# A helical minibinder against chemosensory protein 7

The binder covers a mostly helical face of chemosensory protein 7 from Scleroderminae. A nonpolar patch lies at its center, with an arginine and a lysine along one side, a proline-bearing loop nearby, and mixed charges along the other side. All the structures and binding outcomes described here come from computation, not from experiment.

Target sequence: MKSIIVIFTVFAIVFAQESTPEYYTGKWNDLNTHDIVDNARLFKKYKQCIMAETNTGCPQEVIELKKVLPEALETVCAKCSPVQVEKIRDTLKYVCEKRKTDFDDILKHIDPEGTHRPKFEEKFGNLGC

Starting binder, 67 residues: SISEEEILDVLDKAMDNGDFLYAMKYAKKQLKDNNADSSEIKKIIKLLIHFFGIDNEEKIKKYFSDL

Predicted starting complex, target first:
């Protein structure tokens, strides 16, 4: 009986470790993205950094976003947590609502063939713009 | 009241030049010179955090804590 309990305990630990989802880490989940979008100068800085090849003068959260963005786009956010997905959707909807021209510029830069957005919307819901 | 636009001009230039300390000094002087209330102080702290990154939040809050 004692040996069987130890075997089940070890087995459960192994399964828990293998089942643990691996999500993107970063402090960008803590950003108030509406504050950023509402401030034209701040938003302009964030947009410039997202579209730039270098990270000089960029907020750290944008630098971290740029590191994961290619994989997230290609995999349709496979490693995004539900909280991260909702933050992304909320932010994209707000940028589209408040700054449509800038939204289009950013999308053309990160999704130039227009193939990532339809897949994201199919999986997570329409952005409404 | 405080000129947010003037502060934003300085913050934008300071970010491009890496002049974090200058940005904090300028913002603090503006808050003092205008007898800013707690709401205005919190607003400026939030702008600094957004410009210079969340990792600087505690450093920024500490710098403004004597207001």
């Amino acid at each position: 009986m004692k040996s069987i309990i130890v075997i089940f305990t070890v087995f459960a630990i192994v399964f828990a470790q293998e089942s643990t989802p691996e999500y993107y880490t970063g402090k960008w989940n803590d950003l108030n993205t509406h504050d950023i979008v509402d401030n034209a100068r701040l938003f302009k800085k964030y947009k410039q950094c997202i579209m730039a090849e270098t990270n000089t003068g960029c907020p750290q959260e944008v630098i971290e976003l740029k590191k994961v963005l290619p994989e997230a786009l290609e995999t349709v956010c496979a490693k995004c947590s539900p909280v991260q997905v909702e933050k992304i959707r909320d932010t994209l909807k707000y940028v589209c609502e408040k700054r449509k021209t800038d939204f289009d510029d950013i999308l053309k830069h990160i999704d130039p063939e227009g193939t990532h957005r339809p897949k994201f919307e199919e999986k997570f819901g329409n952005l409404g713009c | 009241s405080i000129s947010e636009e003037e502060i934003l001009d300085v913050l934008d230039k300071a970010m491009d030049n890496g002049d974090f300390l200058y940005a904090m000094k300028y913002a603090k002087k503006q808050l003092k010179d205008n007898n800013a209330d707690s709401s205005e102080i919190k607003k400026i702290i939030k702008l600094l955090i957004h410009f210079f990154g969340i990792d600087n939040e505690e450093k920024i809050k500490k710098y403004f804590s004597d207001l």

Binder helix 1 runs along the basic side, where its E5 and D9 pair with target R41, and its D12 and D16 with target K45. Binder L8 leans on R41, and M15 on the target's G57 and P59. From helix 3, H50 and F51 cover target L42, while K46 pairs with target D35. On helix 4, I54 nestles among target K27, D30, L31 and E61, and D55 pairs with K27.

All mutations are in the binder. Each mutant is compared with its parent, the leading design at that point.

## E5Q+D9R

With E5Q+D9R, predicted binding is much weaker. Both original carboxylates form salt bridges to target R41; the mutant neutralizes one and puts a positive charge in place of the other. It has no reliable pose to inspect, but lost attraction and added repulsion are a likely explanation.

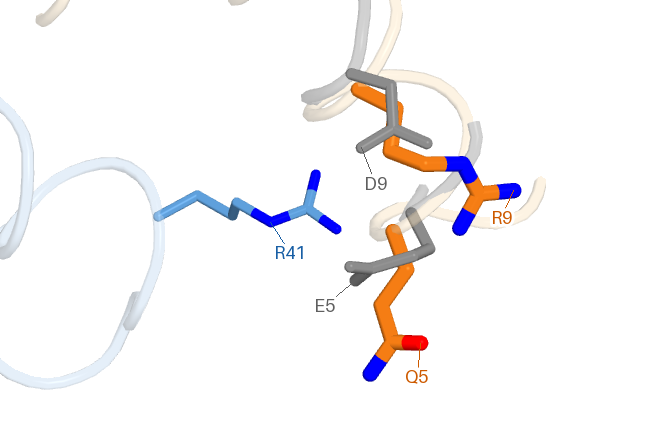
E5Q+D9R overlaid on the parent's pose near R41, with old side chains in gray, new ones in orange and target residues in blue. Dashes in these pictures mark polar contacts in a single prediction; only those that persist from model to model count as bonds in the text.

## L8F+F51L

L8F+F51L greatly improves the modelled interface and becomes the parent. L8 touches only target R41, whereas the phenylalanine also reaches target L42. Position 51 keeps its contact with L42 using a smaller side chain. Moving the aromatic ring to helix 1 may cover this leucine more snugly, though neither mutation can be credited alone.

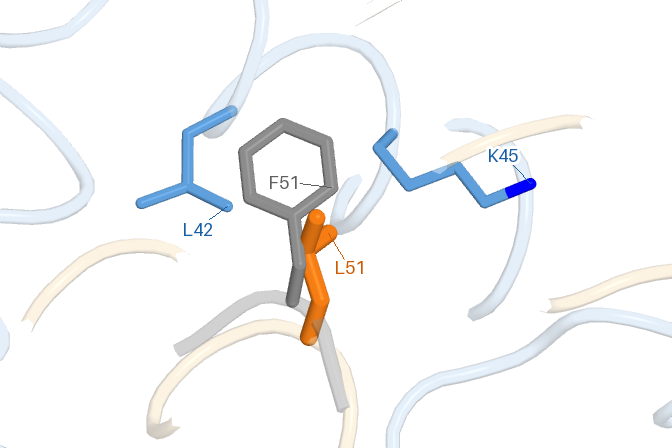
F51L beside target L42 and K45.

## L51F+G53S

The L51F+G53S mutant is predicted to bind far more weakly. The restored phenylalanine lies against target K45 rather than L42. In the binder's loop, G53 only grazes target Q60 and E61, while serine hydrogen-bonds to E61. However, binder I54 loses its packing against target L31 and E61, and the new bond probably cannot repay the lost nonpolar contact.

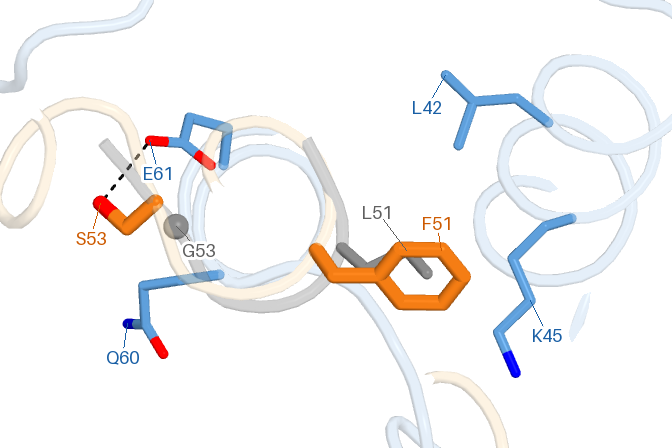
L51F+G53S with target L42, K45, Q60 and E61.

## E5Y+D16P+L51Y

E5Y+D16P+L51Y is computed to be strongly unfavorable, and no dependable complex emerges. It removes acids that pair with target R41 and K45 and puts a bulky phenol where leucine meets target L42. Proline may also distort helix 1, since it lacks a backbone NH.

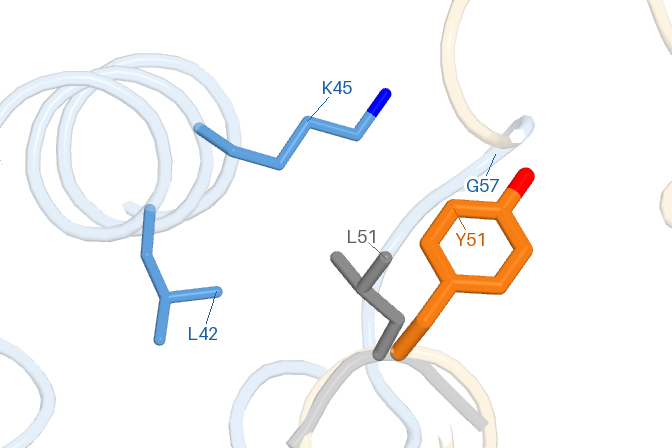
L51Y superimposed on the parent's pose, near target L42, K45 and G57.

## F8D+H50Y

Predicted affinity is much lower for F8D+H50Y. D8 gives up target L42 and forms a salt bridge to R41. Binder D12 also engages that arginine, but E5 and D9 lose it. Y50 keeps the histidine's contacts, spreads onto target L31 and D35, and hydrogen-bonds to the N32 backbone. Reshuffled salt bridges and a wider reach seem a poor exchange for the ring over L42.

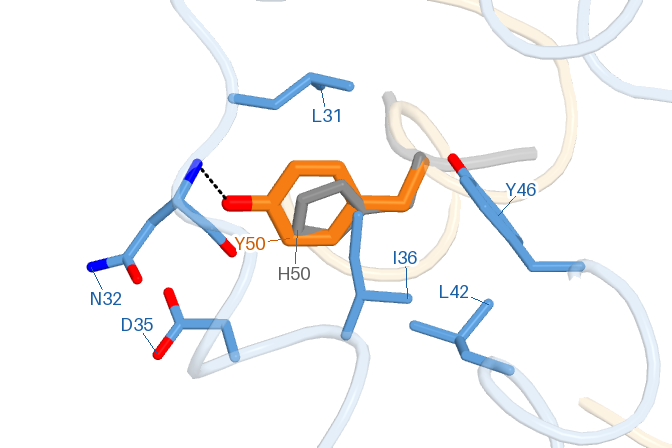
H50Y among target L31, N32, D35, I36, L42 and Y46.

## E5D+H50A

E5D+H50A is predicted to bind more tightly and is carried forward. The shorter acid keeps its salt bridge to target R41 and adds a hydrogen bond involving the backbone. Alanine gives up the histidine's contact with target I36 but retains L42 and the backbone hydrogen bond to target Y46. Binder L47 now reaches L42 too, suggesting that a small residue lets helix 3 settle closer. Either mutation could be responsible for the gain.

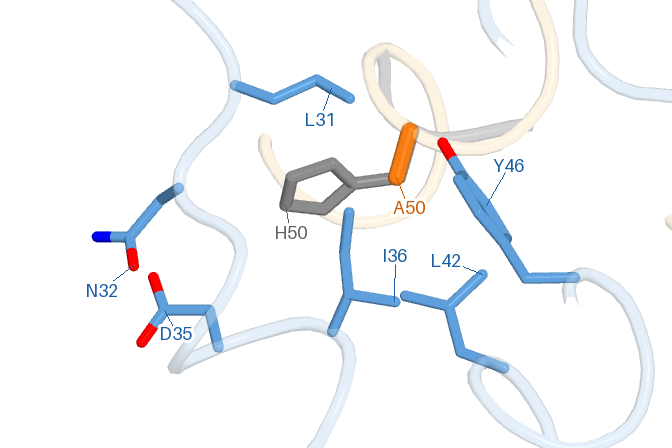
H50A with target L31, N32, D35, I36, L42 and Y46.

## D12R+D16E+D55L

The modelled interface deteriorates sharply with D12R+D16E+D55L, leaving no trustworthy pose. In the parent, D12 and D16 pair with target K45, and D55 with target K27. D16E conserves charge, but arginine would be expected to repel K45, and leucine cannot form a salt bridge to K27.

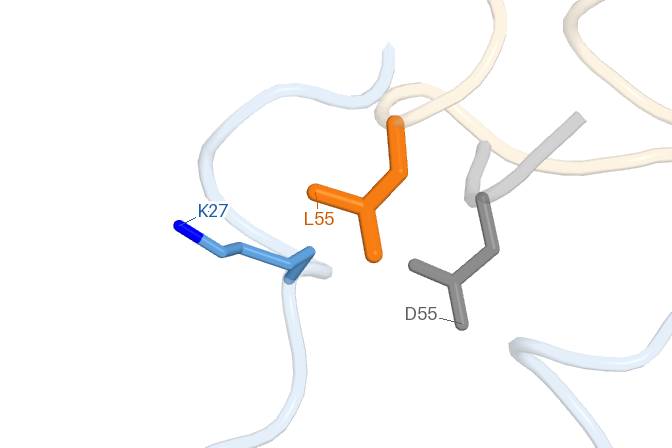
D55L next to target K27.

## I54L+Y63F

I54L+Y63F leaves predicted binding essentially unchanged, so the parent stays. Leucine occupies the same niche among target K27, D30, L31 and E61 and keeps the backbone hydrogen bond to E61. Position 63 makes no lasting target contact as either residue. The niche appears to accept either aliphatic isomer.

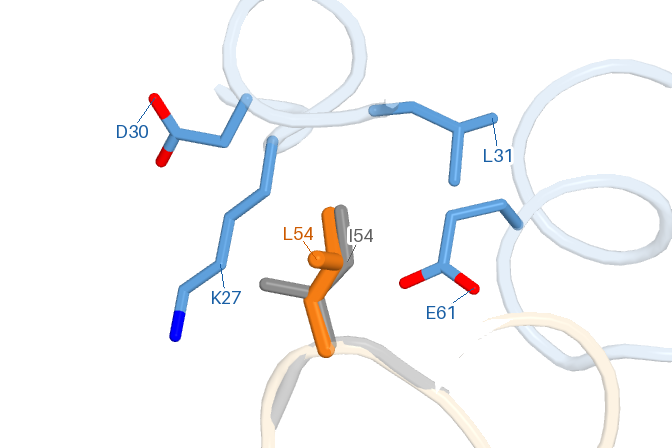
I54L surrounded by target K27, D30, L31 and E61.

## A50T+L51Y+D55E

For A50T+L51Y+D55E, predicted affinity is lower. T50 adds packing against target I36 and Y46, and Y51 extends to target K45, while binder D12 switches from K45 to R41 and L47 leaves L42. E55 abandons target K27 and hydrogen-bonds to the Q60 backbone, close to the like charge of E61. Both central crowding and this acid pairing could contribute.

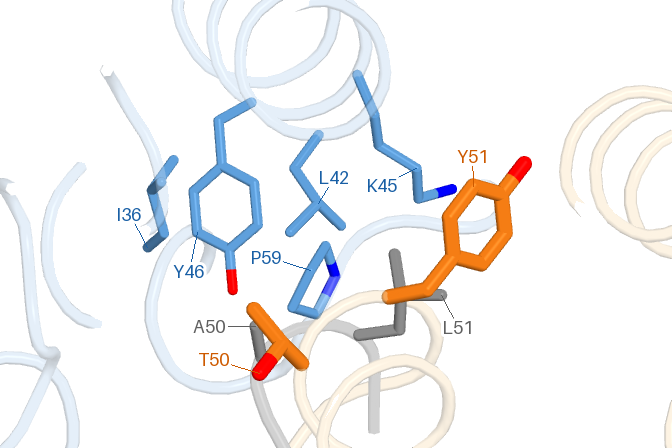
A50T+L51Y with target I36, L42, K45, Y46 and P59.

## D5Q+D9L

D5Q+D9L is computed to be highly unfavorable, and the binder cannot be placed with confidence. Both salt bridges to target R41 lose their acid. No positive charge is introduced this time, which suggests that merely neutralizing this pair is very costly.

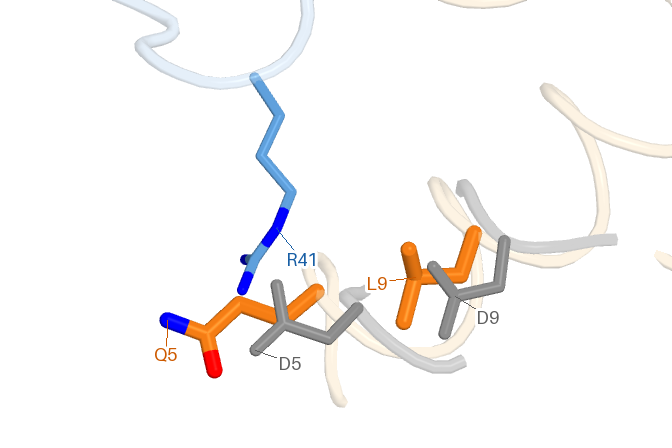
D5Q+D9L beside target R41.

## D16L+I54K

Predicted binding becomes far weaker with D16L+I54K. L16 gives up the salt bridge to target K45 and only brushes T56 and G57. K54 keeps the backbone hydrogen bond to target E61, but of the isoleucine's packing partners it retains only D30. Despite the nearby acids, lysine forms no salt bridge, so this niche seems better served by a nonpolar group.

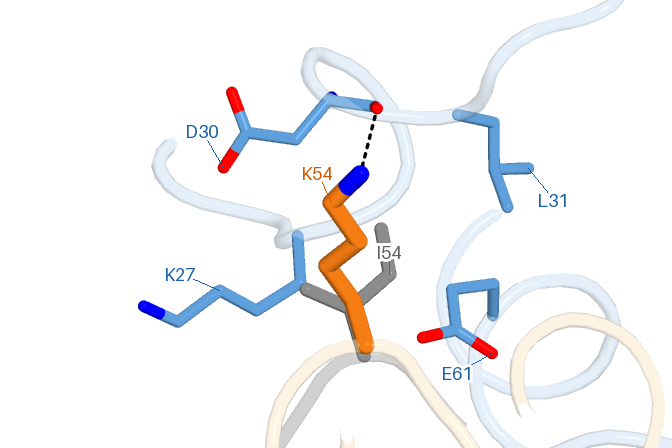
I54K with target K27, D30, L31 and E61.

## F8I+M15R+K46M

The F8I+M15R+K46M mutant has much lower predicted affinity and no convincing pose. It removes the ring over target R41 and L42, and the lysine paired with target D35. It also replaces the methionine lying across target K45, G57, C58 and P59 with arginine, which could repel K45. The individual costs cannot be separated.

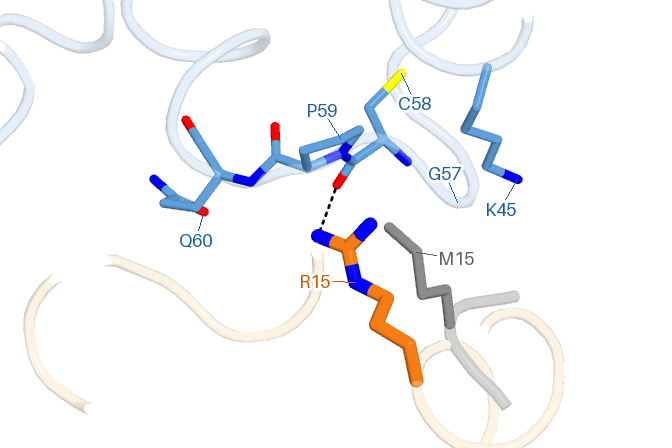
M15R near target K45, G57, C58, P59 and Q60.

## F8Y+D16E+A50L

With F8Y+D16E+A50L, the modelled interface deteriorates greatly. Y8 keeps the ring's contacts and hydrogen-bonds to the target's R41 backbone. E16 still pairs with target K45 and also touches G57, while L50 extends to target I36. These contacts do not explain the loss, although crowding at position 50 is a possibility.

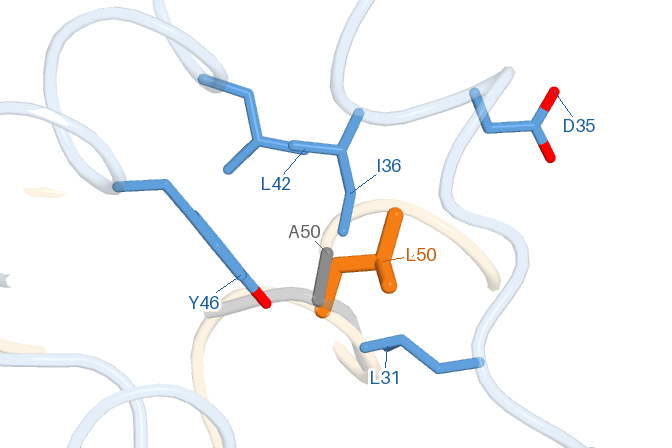
A50L among target L31, D35, I36, L42 and Y46.

## L11I+F20M+Y63F

Predicted binding is stronger for L11I+F20M+Y63F, which becomes the parent. None of these positions touches the target consistently, before or after, so contacts offer no explanation. The effect may lie in how the binder's own helices fit together. Y63F made no apparent difference alongside I54L, which hints at the other two mutations without isolating them.

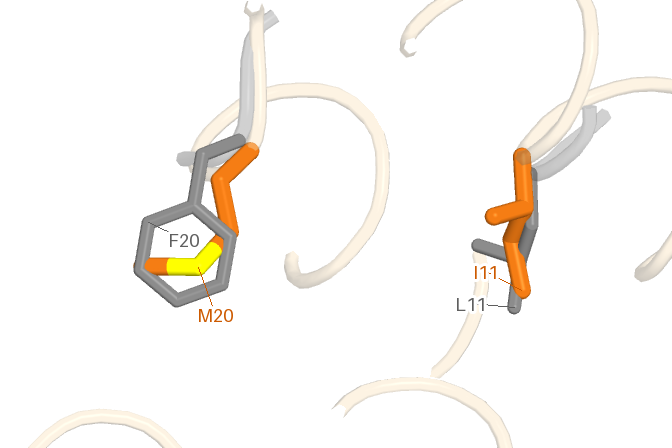
L11I+F20M, with no target residue close enough to be drawn.

## D9E+L47Q

D9E+L47Q is predicted to bind much more weakly. Although it keeps the charge, E9 loses the salt bridge to target R41. Q47 still touches target L42 and adds hydrogen bonds to N39 and R41, while binder D5 loses its backbone hydrogen bond with R41. The amide may disturb the arrangement around the arginine, or the longer acid may simply fit poorly.

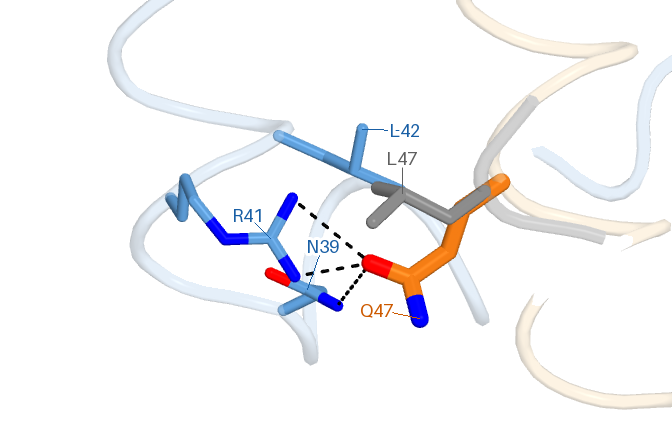
L47Q beside target N39, R41 and L42.

## M15L+A50M

M15L+A50M is computed to be unfavorable. Methionine at position 15 spans target K45 and the G57 to P59 loop, whereas the shorter, branched leucine reaches only G57. M50 adds contact with target I36, and binder D16 regains a salt bridge to K45 that has lapsed in the parent. Poorer coverage of the loop plausibly outweighs these additions.

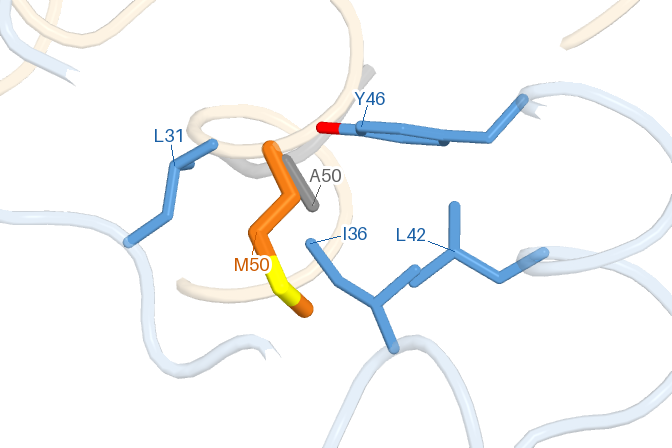
A50M with target L31, I36, L42 and Y46.

## A50I+I54F

The modelled interface deteriorates with A50I+I54F. I50 adds packing against target I36 and Y46. F54 stays against target D30, L31 and E61 but loses K27. The flat ring may suit that niche less well, and once again extra contact from position 50 brings no net benefit.

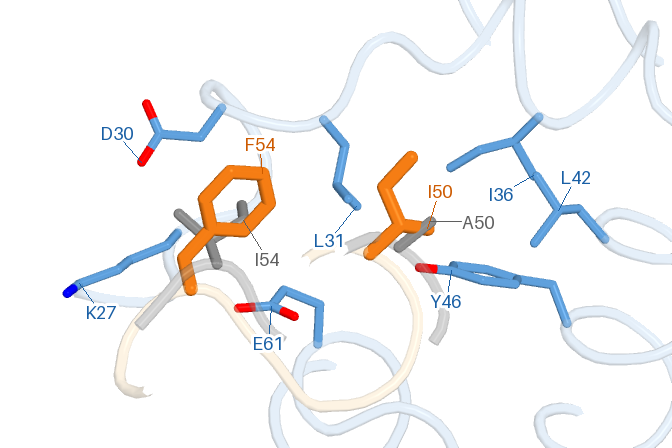
A50I+I54F with target K27, D30, L31, I36, L42, Y46 and E61.

## M15S+K46S

Predicted affinity is far lower with M15S+K46S. S15 loses the target's G57 to P59 loop and only skims K45. Binder S46 trades the lysine's salt bridge to target D35 for a hydrogen bond and close contact. Binder D16 again pairs with K45, but that apparently cannot compensate for the two truncated side chains.

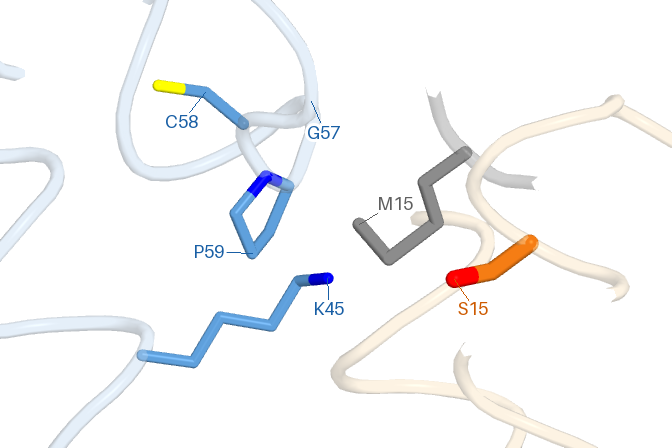
M15S near target K45, G57, C58 and P59.

## L51M+I54D

For L51M+I54D, predicted binding is much weaker. D54 keeps the backbone hydrogen bond but loses the isoleucine's packing and brings a negative charge close to target D30 and E61, where repulsion is likely. M51 touches target K45 as well as L42, while binder M15 loses K45, C58 and P59, perhaps displaced by its new neighbor.

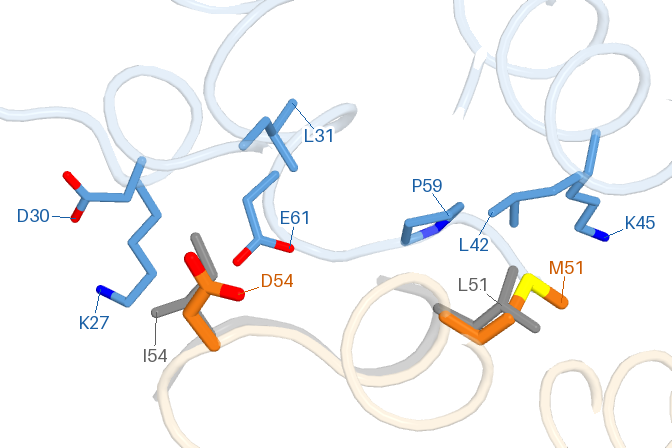
L51M+I54D with target K27, D30, L31, L42, K45, P59 and E61.

## The final design

The best design carries L8F+F51L, E5D+H50A and L11I+F20M+Y63F. Its interface is modelled with confidence, and it is predicted to bind far more tightly than the starting binder.

Final sequence: SISEDEIFDVIDKAMDNGDMLYAMKYAKKQLKDNNADSSEIKKIIKLLIALFGIDNEEKIKKFFSDL

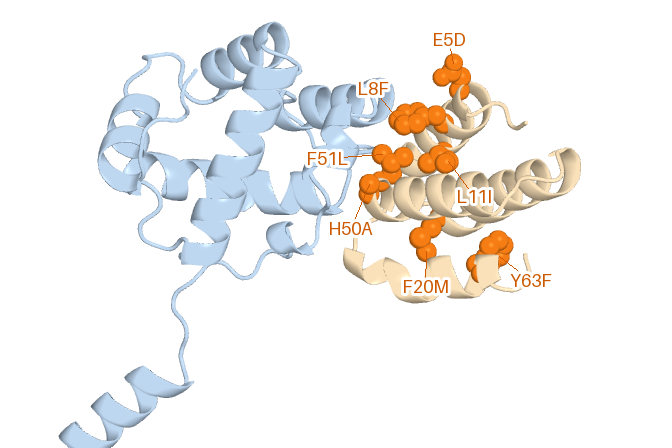
The final complex, with the target in pale blue, the binder in pale orange and side chains that differ from the start as orange spheres.

## What this target wants

Because mutations always come in groups, these preferences are inferred from patterns. The predictions favor a nonpolar cover over target L42, made of binder F8, L47, A50 and L51. Position 50 does best when small: every mutant that enlarges it fares worse, despite added contacts. At position 51, leucine is favored over aromatics or methionine.

Around that center, the predictions favor complementary charges: aspartates at binder positions 5 and 9 for target R41, at 12 for K45 and at 55 for K27, and lysine at 46 for D35. Methionine at 15 suits the target's G57 to P59 loop, and isoleucine or leucine at 54 suits the niche by L31. Residues away from the interface also appear to matter.

The changes to avoid, by these predictions, are neutralizing or reversing the acids facing R41 and K45, putting a charge at position 54, shortening M15, and trading nonpolar packing for an extra hydrogen bond.